# Tuning a nanobody against an actinomycete phosphatase

The target is a serine/threonine protein phosphatase from Actinomycetes, or possibly one domain of it. The site combines an exposed strand edge, a hydrophobic patch on a neighboring helix, and a loop rich in charged residues.

Target sequence: MASRFEHRRPEDNEHVGYIELNDDGLFVPFNLLQQPTGEPMELDEAEELLNAAGLKNLAEEWILTNEDGSTTRVRIQEVTRESVVVALALDSETVAKALDLTKSIELQLPTDRLQPST

Starting nanobody: QVQLVESGGALVQPGGSLRLSCAASGFTFSNTDDRWYRQAPGKEREWVAGIGPIGGPTSYEDSVEGRFTISRDDARNTVYLQMNSLKPEDTAVYYCTKIWYNDERFIIRIYWGQGTQVTVSS

Numbering is sequential along each chain. All structures and effects on binding here are computed, reflecting a prediction model's assessment of the interface rather than any measurement. Each mutant is built on, and compared with, the working design, the best so far. Mutations come in groups, so an outcome belongs to the whole group.

## CDR3 and the strand edge

I99F/Y101N/I110Y is predicted to diminish binding greatly and is discarded. In the starting CDR3, Ile99 rests on target Leu55 and Ala59, Tyr101 on target Glu14, and Ile110 on target Leu58 and Ile76. The mutant cannot be placed reliably, so crowding by the new rings is only a possible explanation.

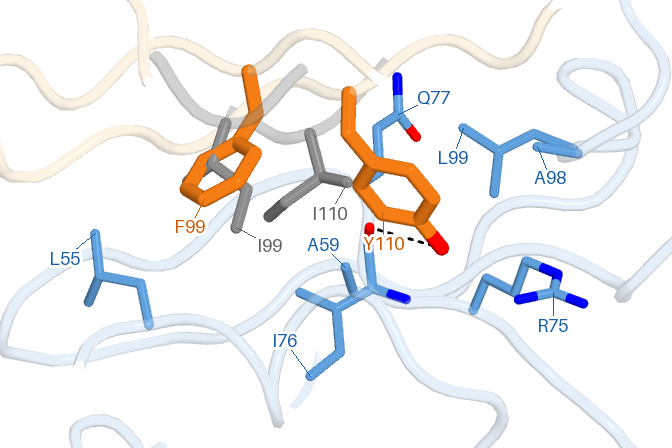
I110Y and I99F near target Leu55, Ala59 and Ile76, with old side chains gray, new ones orange and target residues blue. Dashes in these pictures mark polar contacts in a single prediction; the discussion ignores those that don't recur across predictions.

P53H/P57R/I108Y is predicted to boost binding and becomes the working design. Tyr108 keeps isoleucine's contacts with target Leu32, Leu58 and Val79, and adds hydrogen bonds to target His15. In CDR2, Arg57 gains a salt bridge to target Glu11, while His53 only grazes the loop that proline lay against. The new polar links may outweigh that loss.

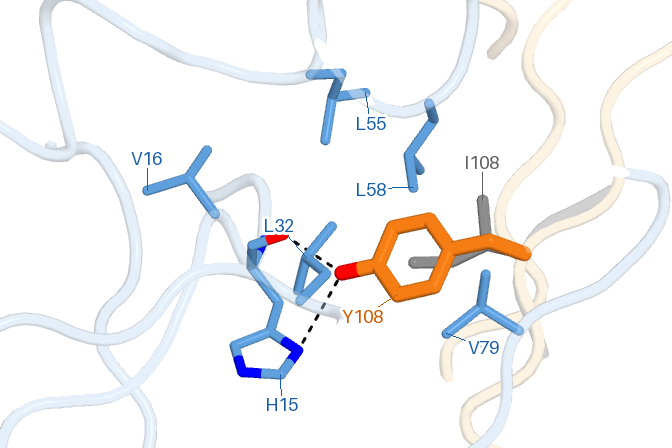
I108Y among target His15, Leu32, Leu58 and Val79.

With H53K/I54N/Y108N, predicted affinity decreases sharply, and no dependable complex emerges. The mutant gives up Ile54, which leans on target Asp12, and the ring of Tyr108. Small, polar asparagine is probably a poor cover for the target's leucines.

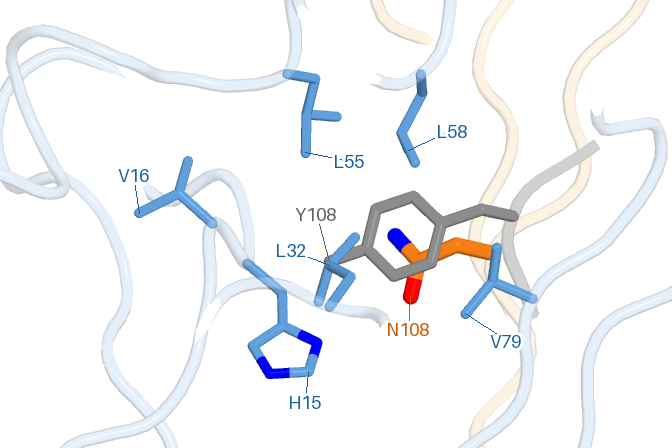
Y108N beside target His15, Leu32 and Leu58.

D33N/F106D/I110V leaves predicted affinity about level and is not kept. In CDR1, Asn33 replaces a like-charge encounter with target Glu14 by a hydrogen bond, and in CDR3 Val110 preserves isoleucine's contacts. Asp106 trades ring packing for a salt bridge to target Arg81, but sits near the acidic target Glu6. Binder Asp103 also loses its bridge to target Arg8, so gains and losses may cancel.

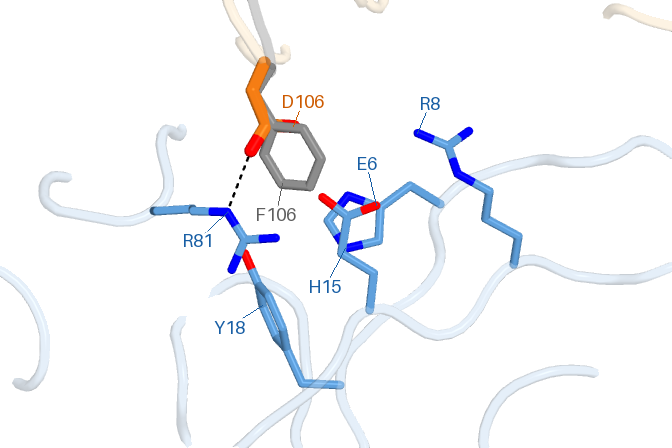
F106D near target Glu6, Arg8 and Arg81.

I54Y/D103K/I110Y is computed to be strongly unfavorable, with no trustworthy placement. Lys103 puts a positive charge where aspartate paired with target Arg8. Tyrosine again replaces Ile110, whose backbone bonds to target Gln77, and its bulk might disturb that strand pairing.

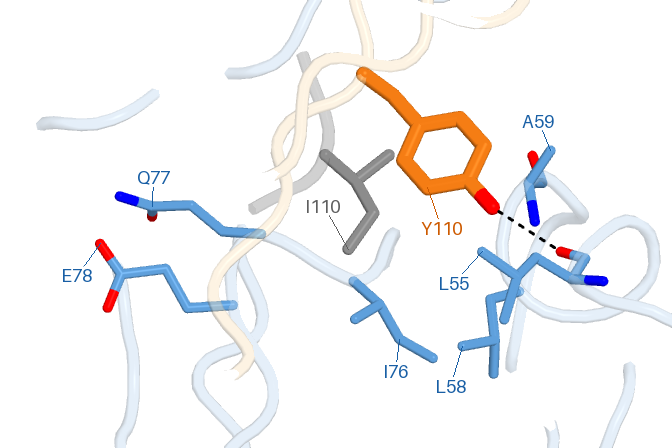
I110Y beside target Leu58, Ile76 and Gln77.

Y101F/I107R/Y108R underperforms in silico. Phe101 shifts from target His15 to Glu14, while Arg107 and Arg108 form salt bridges with target Glu78 and Glu14, respectively. However, Arg108 lacks tyrosine's packing against target His15, Leu32 and Val79, suggesting that added charge pairs need not repay lost packing.

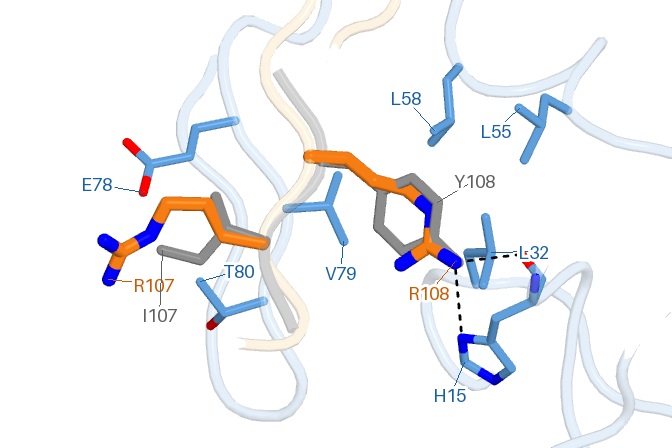
Y108R and I107R with target His15, Leu32, Leu58 and Glu78.

Predicted affinity decreases steeply for D33M/D103E/Y108R. It removes the charge at binder position 33, lengthens the acid facing target Arg8, and again brings arginine to the target's leucines. The modelled complex is too uncertain for its contacts to explain the result.

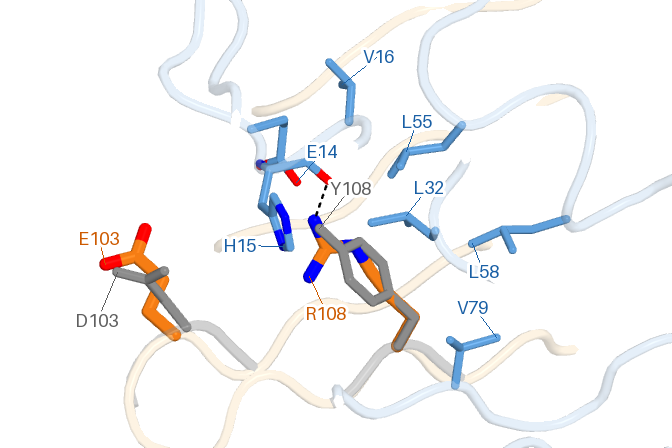
Y108R and D103E with target Glu14, His15 and Leu32.

H53D/F106L/I110L is computed to be unfavorable. Asp53 loses histidine's light touch on target Glu14, perhaps through repulsion. Both leucines keep their predecessors' partners and add others, but binder Ile99 comes away from target Leu58 and Ala59. A local gain can apparently coincide with a neighbor's loss.

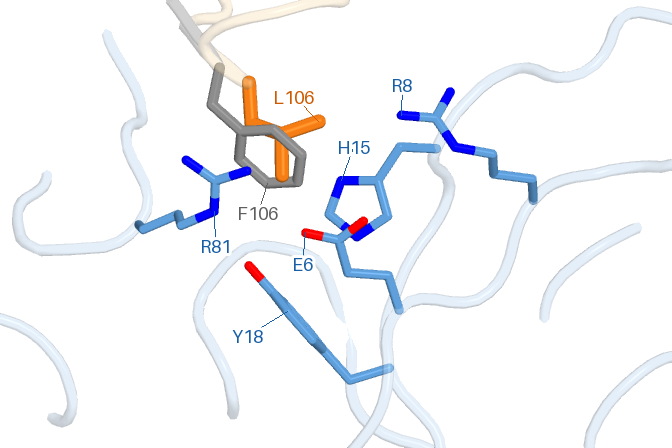
F106L near target Glu6, His15 and Arg81.

## The helix face and the ends of the strand

S30G/R35Q/F106D outperforms the working design in silico and replaces it. Gly30, like serine, makes no lasting contact, and Gln35 lies against target Lys56 as arginine did, plausibly with less repulsion. Asp106 exchanges packing for a bridge to target Arg81. Elsewhere, binder Asp33 pairs with target Arg9, and framework Tyr37 and Trp47 settle on target Glu60 and Lys56, although the bridge to target Arg8 opens.

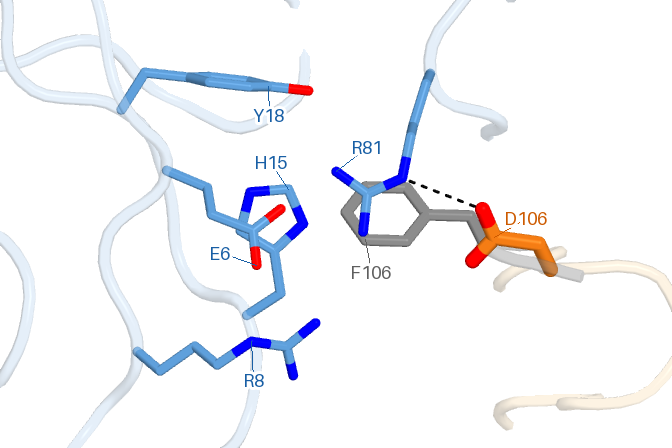
F106D with target Glu6, Tyr18 and Arg81.

N102D/D106F/Y108I is computed to be roughly neutral and is set aside. Binder position 102 stays out of contact. Phe106 gives up the salt bridge but covers target His15, Leu32, Thr80 and Arg81, possibly offsetting Ile108's loss of tyrosine's contacts with target Glu14, Leu32 and Leu55.

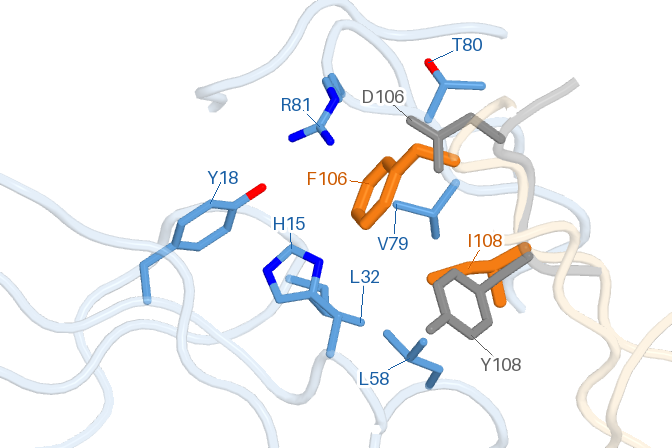
Y108I and D106F among target His15, Leu32, Val79 and Arg81.

Q35Y/I54N/T97M is predicted to diminish binding. Tyr35 adds hydrogen bonds to the backbone of target Leu55 and Lys56, and Met97 in CDR3 keeps threonine's contact with target Ala59. Asn54 only brushes target Asp12, where isoleucine packed, which may contribute to the decline.

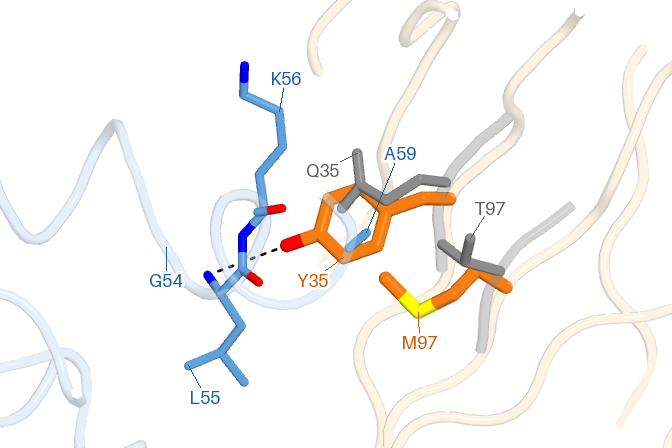
Q35Y and T97M against target Leu55, Lys56 and Ala59.

I54V/T97R/I107V underperforms by a wide margin in silico. Each new side chain keeps the old partners, yet the nanobody shifts, and its Asp33, Gln35 and Tyr37 lose packing on target Leu55, Lys56 and Glu60. A long, charged Arg97 against target Ala59 could be responsible, though the smaller valines cannot be excluded.

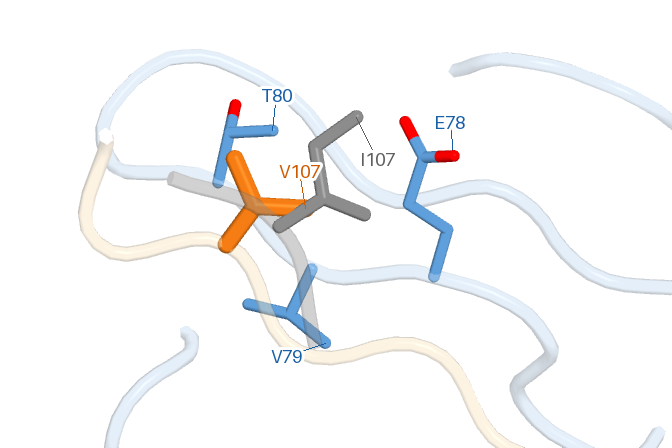
I107V beside target Glu78, Val79 and Thr80.

## The charged loop and the CDR3 contacts

With G52N/D106F/I110V, predicted affinity increases, and this becomes the working design. Asn52 in CDR2 hydrogen-bonds to target Asp12, where glycine had no stable contact. Phe106 swaps the salt bridge for packing across target His15, Tyr18, Thr80 and Arg81. Val110 retains isoleucine's contacts and adds target Ala59, while framework Gln39 gains a hydrogen bond to target Asp91.

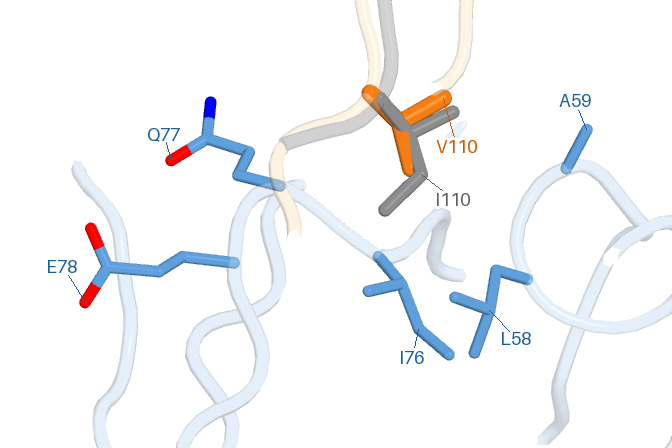
I110V among target Leu58, Ala59, Ile76 and Gln77.

D33S/D103T/Y108I is computed to be unfavorable. Ser33 and Thr103 forfeit the aspartates' salt bridges to target Arg9 and Arg8, and Ile108 has no hydroxyl to offer the backbone of target His15. New polar contacts elsewhere seem not to compensate.

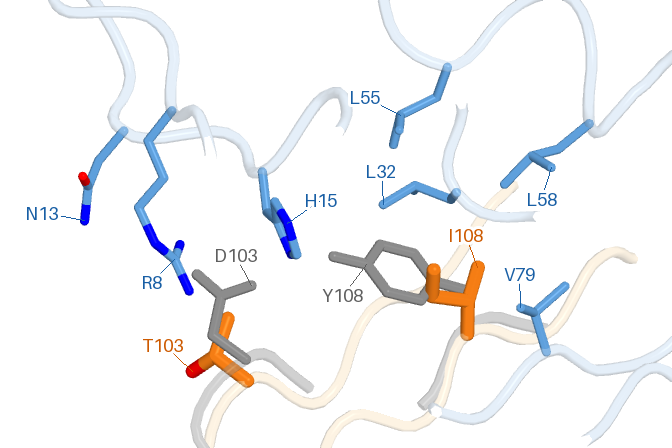
Y108I and D103T with target Arg8, His15, Leu32 and Leu58.

Q35R/H53A/F106G is predicted to diminish binding severely. Arg35 returns a positive charge to the vicinity of target Lys56. Ala53 loses the packing and hydrogen bond that histidine now makes along target Asp12 and Glu14, and Gly106 offers just a backbone bond to target Arg81 in place of a whole ring. Any of these could contribute.

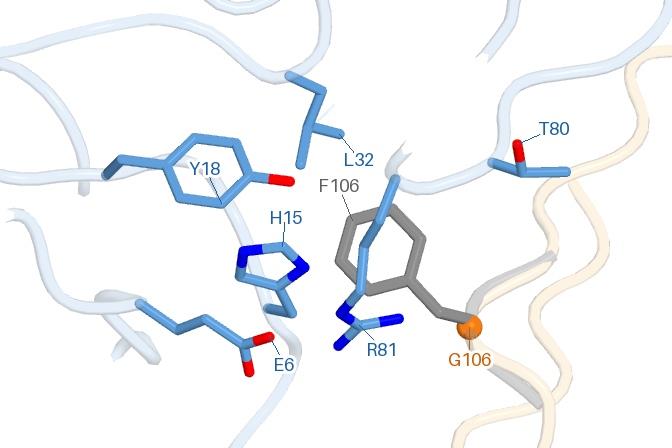
F106G near target His15, Tyr18, Thr80 and Arg81.

For R57I/D103L/V110M, predicted affinity decreases. Ile57 and Leu103 cannot keep the salt bridges to target Glu11 and Arg8, and binder Asp33 parts from target Arg9. Met110 reaches farther along the target strand than valine but leaves its Ala59. The lost charge pairs are a plausible cause.

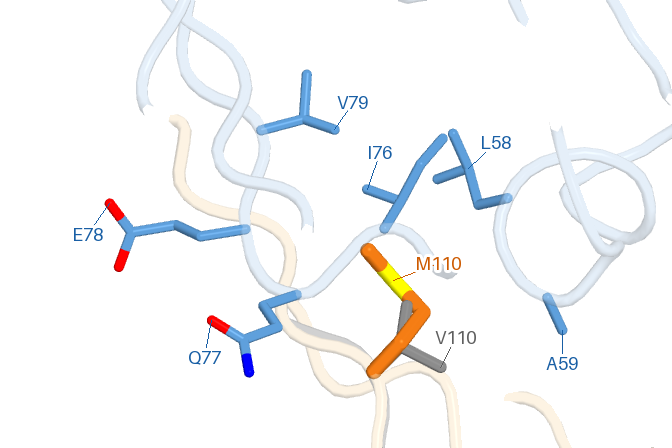
V110M beside target Leu58, Ile76, Gln77 and Glu78.

## The whole interface

The best design carries S30G/R35Q/G52N/P53H/P57R/I108Y/I110V, with Phe106 back as it began. It far outperforms the starting nanobody in silico, and its interface is predicted with confidence.

Final nanobody: QVQLVESGGALVQPGGSLRLSCAASGFTFGNTDDQWYRQAPGKEREWVAGINHIGGRTSYEDSVEGRFTISRDDARNTVYLQMNSLKPEDTAVYYCTKIWYNDERFIYRVYWGQGTQVTVSS

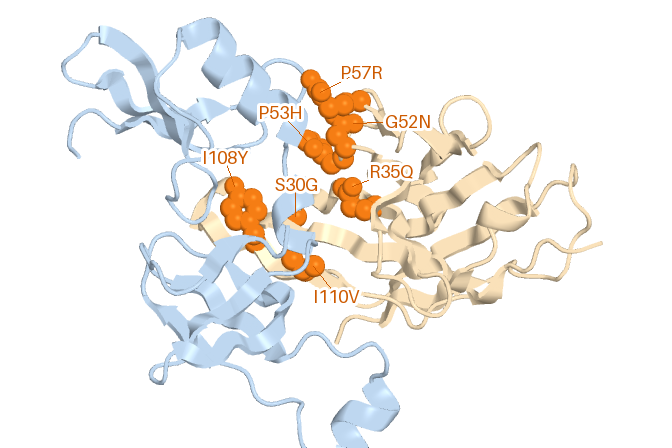
The final complex, with the target pale blue, the nanobody pale orange and side chains that differ from the start as orange spheres.

The predictions favor a CDR3 whose backbone pairs with target Val79 and Gln77 through positions 108 and 110, while those side chains and Ile99 cover the hydrophobic helix. Tyrosine appears to suit binder position 108 by combining packing with hydrogen bonding, and a compact valine or isoleucine suits 110. Position 106 accepts either phenylalanine for packing or aspartate to pair with target Arg81.

Around this core, the favored binder meets the charged loop with Asn52 and His53 for hydrogen bonds, Ile54 for packing, and Arg57, Asp33 and Asp103 for salt bridges. Every mutant replacing Asp103 fares worse in silico, although its bridge can lapse without an overall penalty. Neutral Gln35 is favored opposite target Lys56.

With the caution that no mutation is tested alone, the predictions argue against tyrosine at binder position 110, asparagine or arginine at 108, glycine at 106 and long side chains at 97.